Substitutions in a minibinder against an HTH arsR-type domain-containing protein

A histidine on one of the target's helices is the most distinctive residue of this site, offering a ring that can both pack against side chains and form hydrogen bonds. The target is an HTH arsR-type domain-containing protein, and the binder is a 69-residue minibinder that meets it with two helices. All structures and binding effects described here come from computation, and none is an experimental measurement.

Target sequence: MTTATPAAGSRDLPHPVREDIRLEAVLHALSDPMRLQIVRELAAERTELTCSQFVLPVTKSTSTHHFRVLREAGVIRQCYRGTAKMNGLRRDDLDDLFPGLLDALLAAAARQAARLGG

Starting binder sequence: GPQELAYLAEMKDLEKQEDIVSAKMHATQRQMKEGGDPEALGARMDALQARMDELEEMYSRAYEAKNAL

Predicted structure:
């Protein structure tokens, strides 16, 4: 028996600690239409995402950059479970640092989608 | 310009490499479900995940460099 510790549990990909999250980085990360849509879809889930809600990879490899930008800004956290990369909003951190910001952005995005949709 | 085209080519190549690694990860997961050696397959999955992280970082850096042009 060569292993005393089981192989790979879930492990967070690198992201800033709460204290290092900057407002301008968050706003920059959310200024892209794809990244805003990703956050809107994550927000429609429960506030805490479980592994069972994201059994498959969320995006193709071509969208990987957008998830990395969100992760490095501190908007989301990511971890691997097997083949699946799980994504969650860092809502508690964002609400603590910037009270009301995320909710206001999501409400504005919903209003914009209703106006520009058809 | 020529620099933008070089970054786009690099990104396309990285996407192909990511697809290859992803296919290996899915194959490894199937073998684990079929009762293969969990220590060996777990180690293989860890290595594939680490390789995917490397490729994704390279892709993101190329994308950022292209957009800075």
């Amino acid at each position: 028996m060569t292993t005393a510790t089981p192989a790979a549990g879930s492990r967070d990909l690198p992201h800033p600690v709460r204290e290092d999250i900057r407002l301008e980085a968050v706003l920059h990360a959310l200024s892209d239409p794809m990244r805003l849509q990703i956050v809107r879809e994550l927000a429609a889930e429960r506030t805490e995402l479980t592994c069972s809600q994201f059994v498959l990879p969320v995006t193709k490899s071509t969208s990987t950059h957008h998830f990395r930008v969100l992760r490095e800004a501190g908007v989301i956290r990511q971890c691997y479970r097997g083949t699946a990369k799980m994504n969650g909003l860092r809502r508690d951190d964002l609400d603590d640092l910037f009270p009301g910001l995320l909710d206001a952005l999501l409400a504005a995005a919903a209003r914009q989608a209703a106006r520009l949709g058809g | 310009g020529p620099q933008e085209l070089a970054y786009l080519a690099e990104m396309k190549d990285l996407e192909k490499q990511e697809d290859i690694v992803s296919a290996k990860m899915h194959a490894t997961q199937r073998q684990m479900k079929e009762g293969g050696d969990p220590e060996a397959l777990g180690a293989r999955m860890d290595a594939l995940q680490a390789r995917m992280d490397e490729l994704e970082e390279m892709y993101s850096r190329a994308y950022e460099a292209k957009n800075a042009l």

The histidine is target H65, which shares the helical part of the site with S61, T62, T64, R68 and R71. The target's strands contribute R11, Y80 and K85, and its loops contribute L13, P14, G82 and T83. Each round makes substitutions in the parent, meaning the best binder so far, and is judged against it.

Round 1 combines E15->I/E56->L/S60->M and is predicted to weaken binding. In the parent, E15 on helix 1 lies at the edge of target S61 and T62, while on helix 2, E56 forms a salt bridge with target K85 and S60 hydrogen bonds to target H65. The variant cannot be placed reliably on the target. Hydrophobic replacements could not make those polar bonds, but no single substitution can be blamed.

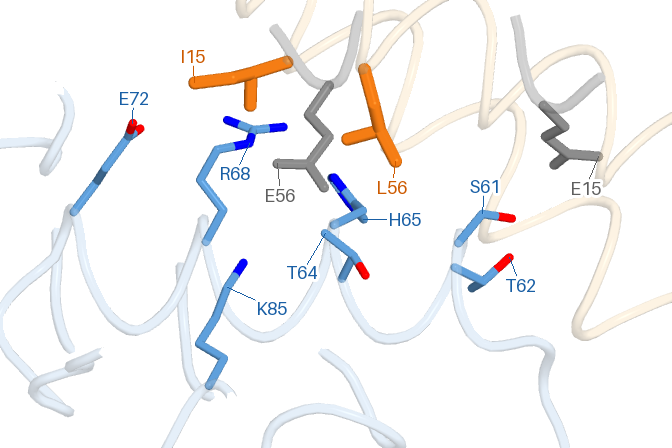
Binder E56->L and E15->I near target S61, T62, T64 and K85, with old side chains in gray, new ones in orange and target residues in blue. In every panel, a dashed line is a polar contact in that particular model; the discussion ignores those that don't recur across predictions.

Round 2 makes E57->G on helix 2, and predicted binding is greatly improved. Position 57 only grazes target R68, before and after. The difference appears a turn away, where binder D53 gains salt bridges with target R68 and R71 and a backbone hydrogen bond with R68, while binder S60 stops packing against that arginine. Removing the glutamate may free R68 to settle against D53. This variant becomes the parent.

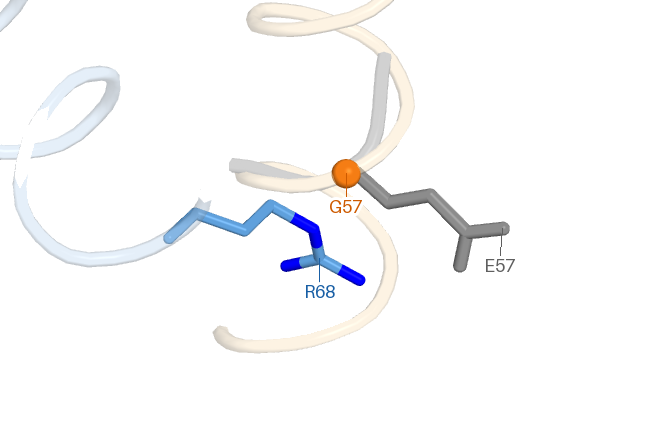
Binder E57->G beside target R68.

In round 3, M52->L on helix 2 is predicted to destabilize the complex severely. Either side chain makes only marginal contact with target Y80, and binder H26 even gains a hydrogen bond to target T83. The contacts do not explain the loss, and M52 stays.

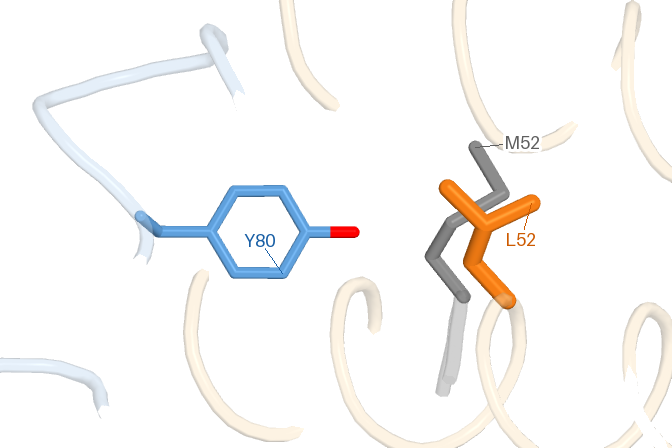
Binder M52->L beside target Y80.

Round 4 tests M25->V on helix 1, which is predicted to bind much worse. Methionine rests against target Y80 and T83, whereas valine reaches only T83. Elsewhere, binder E18, Q29 and Y59 gain hydrogen bonds, but E15 loses its bond to target S61 and D53 leaves target L13. The short, branched side chain probably cannot span the gap to the aromatic ring, so the parent keeps methionine.

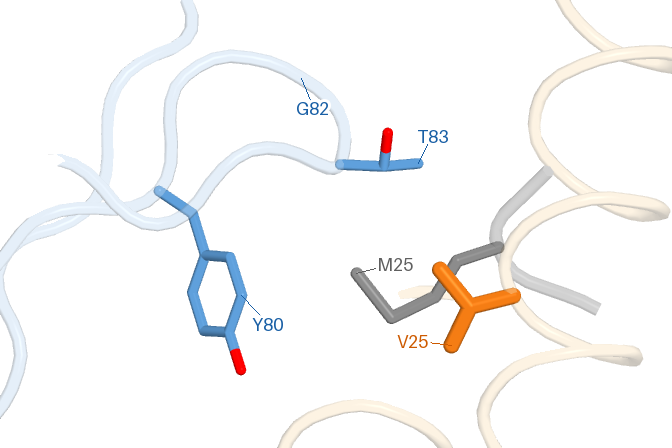
Binder M25->V with target Y80, G82 and T83.

With Y63->Q on helix 2 in round 5, predicted binding is sharply reduced. The tyrosine lies against target T62 and H65, and glutamine retains only the histidine contact. A flexible amide is likely a poor replacement for the broad face of a ring here, and Y63 is retained.

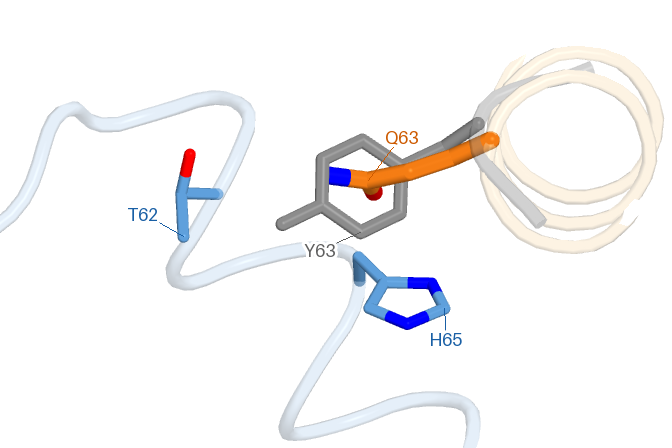
Binder Y63->Q with target T62 and H65.

Round 6 shortens an acidic side chain on helix 2 with E56->D and is predicted to weaken binding greatly. Aspartate preserves both the packing against target T64 and the salt bridge with target K85, and binder M52 gains contact with target Y80. No lost contact accounts for the result, although the shorter side chain may reach the same partners with poorer geometry. E56 stays.

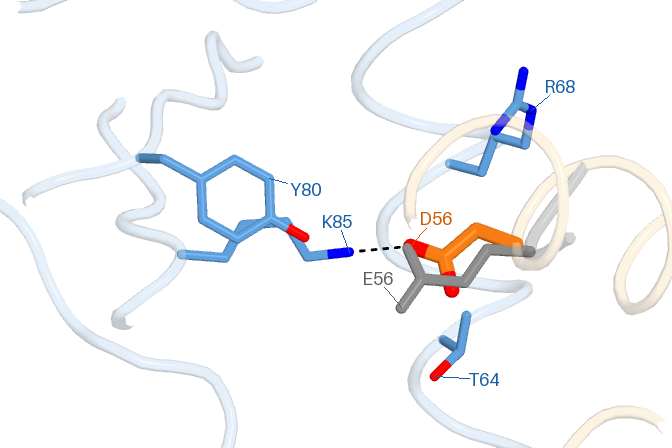
Binder E56->D among target T64, R68, Y80 and K85.

Round 7 introduces D53->W on helix 2, and the variant is predicted to bind far worse. The parent's aspartate touches target L13 and pairs with target R68 and R71. No dependable arrangement of the complex emerges with tryptophan, which presumably removes the charge these arginines favor while crowding the space beside them. The substitution is dropped.

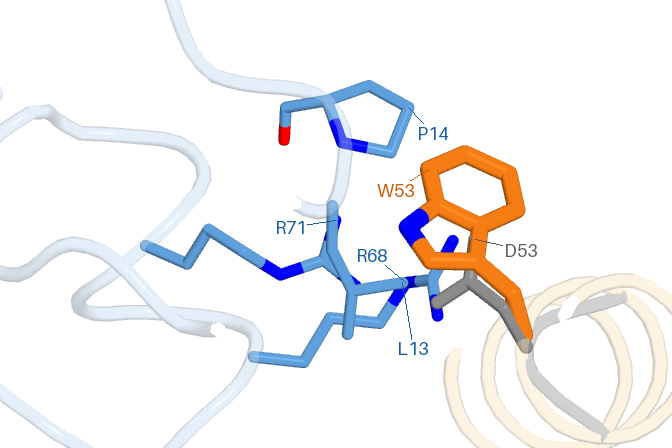
Binder D53->W, overlaid on the parent's pose, with target L13, P14, R68 and R71.

In round 8, Q49->V on helix 2 is predicted to strengthen binding. Glutamine packs against target Y80 and hydrogen bonds to the backbone of target G82. Valine gives up that bond, keeps Y80 and adds contact with target R11. Binder M45 also meets R11, and binder H26 gains a hydrogen bond to target T83. A compact nonpolar side chain may let these surfaces fit more closely. V49 is carried forward.

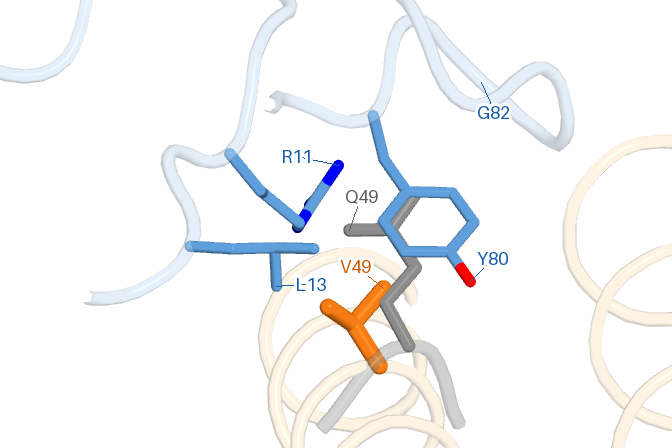
Binder Q49->V among target R11, L13, Y80 and G82.

Round 9 reverses a charge on helix 1 with K33->E, leaving predicted binding essentially unchanged. Neither residue makes lasting contact with the target, which probably explains the tolerance. The parent keeps K33.

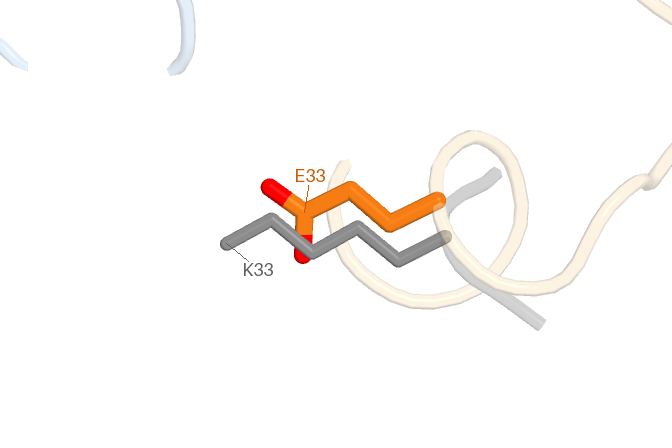
Binder K33->E, with no target residue near enough to show.

Round 10 combines A43->R/Y59->W/R61->E, all on helix 2, and is predicted to stabilize the complex. Where the tyrosine packs against target S61 alone, tryptophan covers target S61, T62 and H65, while binder Y63 gives up its contact with T62. Binder positions 43 and 61 have no persistent target partner in either design. The larger ring is a plausible contributor, but its effect cannot be separated from the charge changes. All three substitutions enter the parent.

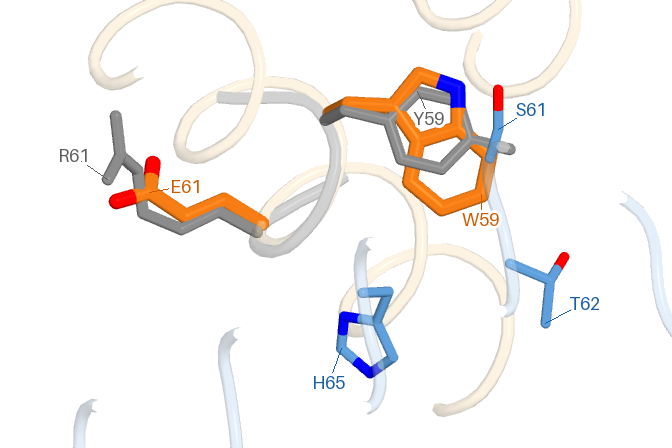
Binder Y59->W and R61->E, shown with target S61, T62 and H65.

Round 11 makes E56->V, and predicted binding is reduced. Valine still sits against target T64 but cannot form the salt bridge with target K85. Together with the aspartate result, this suggests that the position needs both the negative charge and the reach of glutamate, which the parent retains.

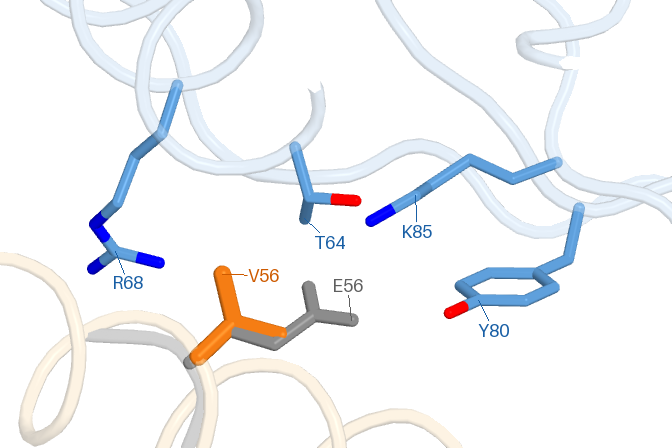
Binder E56->V among target T64, R68, Y80 and K85.

In round 12, Y63->F has no appreciable effect on predicted binding. Both rings lie against target H65, and binder D46 picks up packing with target R11. Set beside the glutamine variant, this implies that the ring matters more than its hydroxyl group. The parent stays as it is.

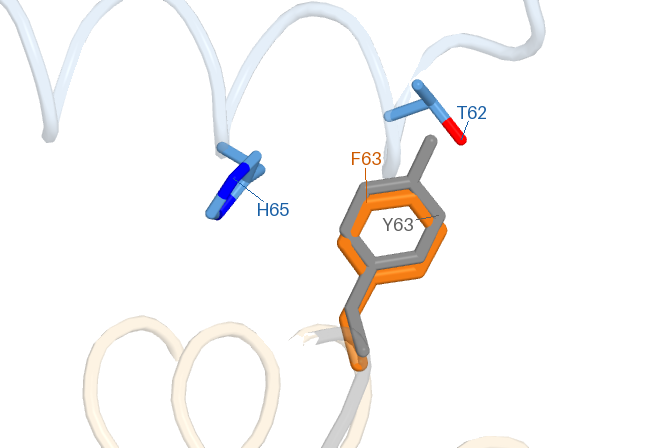
Binder Y63->F with target T62 and H65.

Round 13 trims a helix 1 side chain with L14->A, and the variant is predicted to bind about as well as the parent. Neither residue engages the target steadily. Packing between binder V49 and target R11, which comes and goes among these designs, reappears without evident benefit. L14 remains.

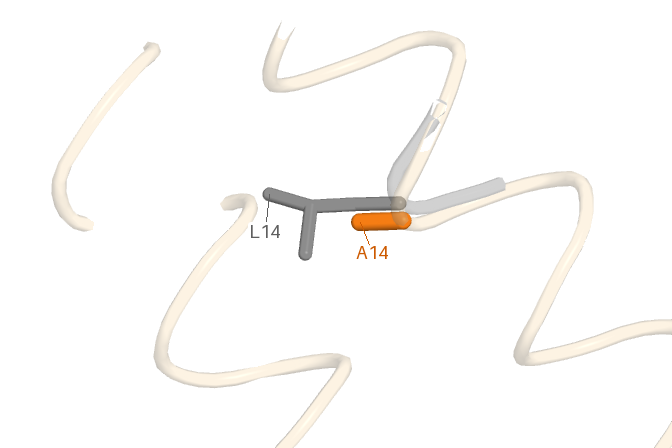
Binder L14->A, with no target residue in drawing range.

Round 14 changes both helices with Q29->S/M45->D/S60->T and is predicted to destabilize the complex. Q29 packs against target G82 and T83 and hydrogen bonds to T83, which serine scarcely reaches. Aspartate at 45 loses the methionine's contact with target R11. Threonine at 60 keeps the hydrogen bond to target H65 but moves its packing to target R68. Binder M25 also loses target T83, and binder G42 loses its backbone hydrogen bond to R11. Any of these changes could contribute, and none of the substitutions is kept.

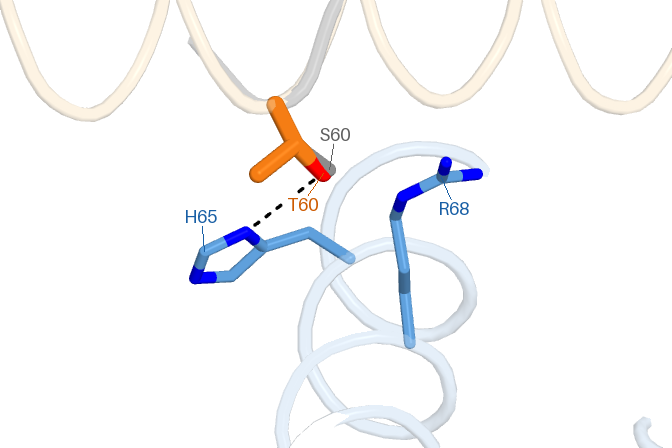
Binder S60->T with target H65 and R68.

With Q29->R on helix 1 in round 15, predicted binding is about the same. Arginine maintains the packing against target G82 and T83 without the hydrogen bond to T83, so that bond appears dispensable when the side chain still covers the loop. The parent keeps Q29.

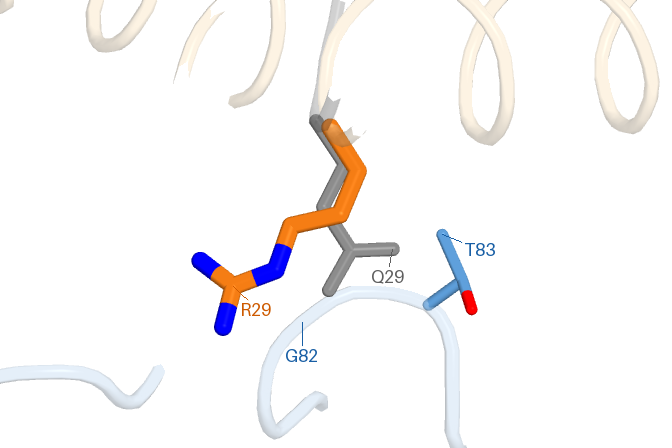
Binder Q29->R beside target G82 and T83.

Round 16 tests H26->N on helix 1, which is predicted neither to strengthen nor to weaken binding. Histidine packs against and hydrogen bonds to target T83, while asparagine only brushes it. Binder D46 and V49 gain packing with target R11, which may compensate, or the histidine may simply contribute little. H26 stays.

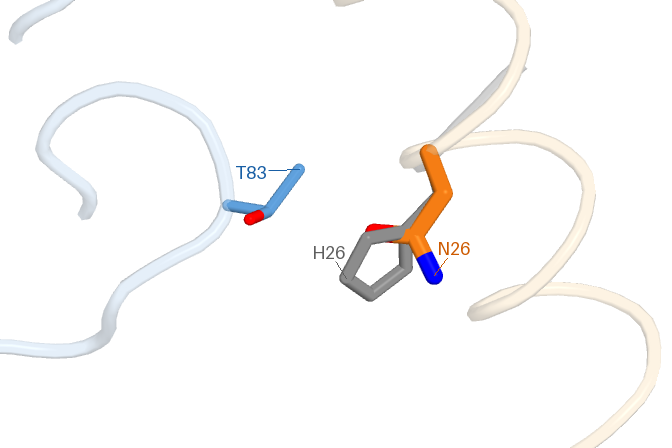
Binder H26->N beside target T83.

In round 17, the helix 2 variant S60->N is predicted to bind worse. Like threonine before it, asparagine preserves the hydrogen bond to target H65 but packs against target R68 instead of the histidine. The small serine seems to fit better beside H65, and it is retained.

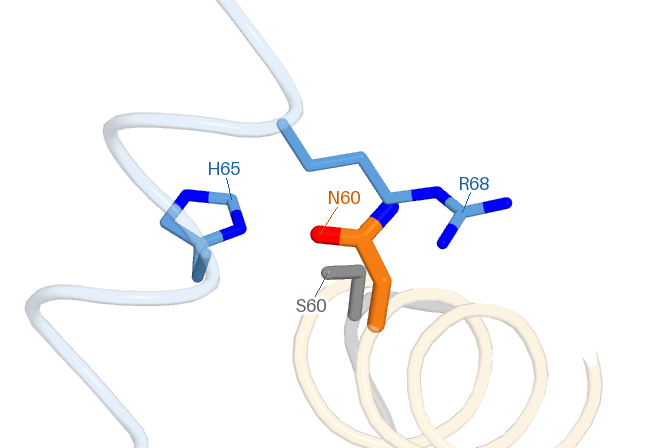
Binder S60->N with target H65 and R68.

Round 18 reverses a charge on helix 2 with D46->R, and predicted binding is effectively unchanged. A salt bridge with target R11 gives way to two neighboring positive charges, and binder G42 loses its backbone hydrogen bond to R11. These contacts would suggest a penalty and do not explain its absence. The substitution is not carried forward.

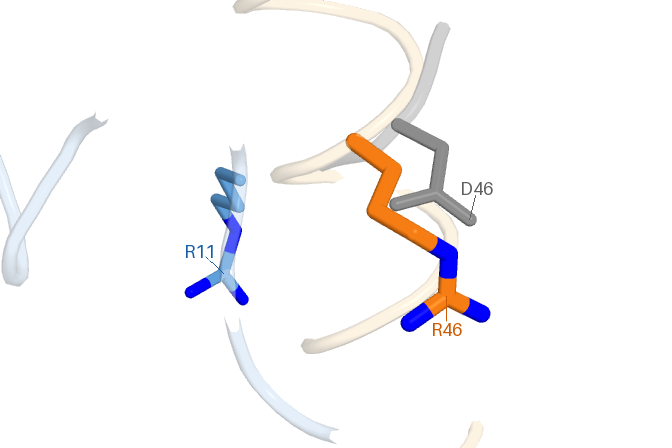
Binder D46->R beside target R11.

Round 19 combines Q29->N/M45->Q/Y63->F across both helices, and predicted binding stays level with the parent's. Asparagine keeps packing against target T83, though it loses the hydrogen bond and the contact with target G82. Glutamine still lies against target R11 and phenylalanine against target H65, while binder M25 loses T83. Each replacement preserves some of the original packing, which may be why the set is tolerated. The parent is kept.

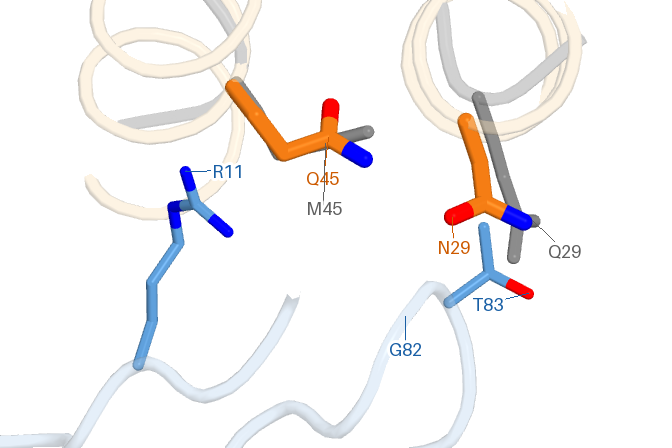
Binder Q29->N and M45->Q with target R11, G82 and T83.

The best design overall is the one from round 10. It carries A43->R/Q49->V/E57->G/Y59->W/R61->E and is predicted to bind far better than the starting binder.

Final binder sequence: GPQELAYLAEMKDLEKQEDIVSAKMHATQRQMKEGGDPEALGRRMDALVARMDELEGMWSEAYEAKNAL

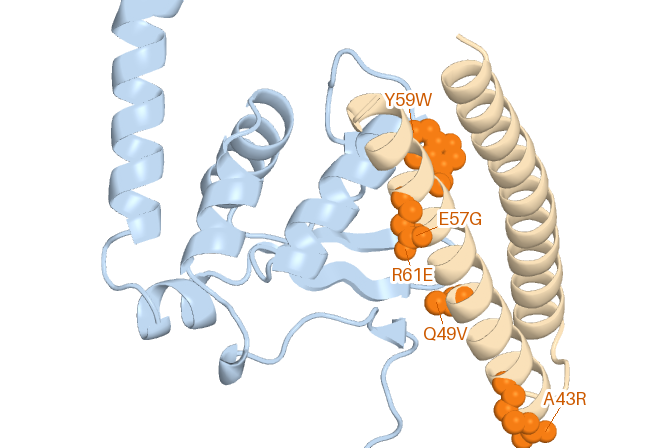
The whole final complex, with the target in pale blue, the binder in pale orange and side chains that differ from the start as orange spheres.

Against this target, the predictions favor well-placed acidic side chains on binder helix 2: aspartate at 53 for target R68 and R71, and full-length glutamate at 56 for target T64 and K85, with glycine preferred to another glutamate at 57. Around target H65 they favor a small serine at binder position 60 and an aromatic ring at 63, either tyrosine or phenylalanine. Tryptophan at 59 also suits this patch, though it is tested only alongside other substitutions. Near target Y80, the preferred binder residues are methionine at 25 and 52 and valine at 49.

Predicted binding is more forgiving at binder positions 14, 26, 33 and 46, and at 29 when the side chain still packs against target T83. The changes to avoid in the binder are a bulky uncharged residue at 53, a shorter or neutral one at 56, a larger one at 60, loss of the ring at 63, and branched replacements for the methionines at 25 and 52.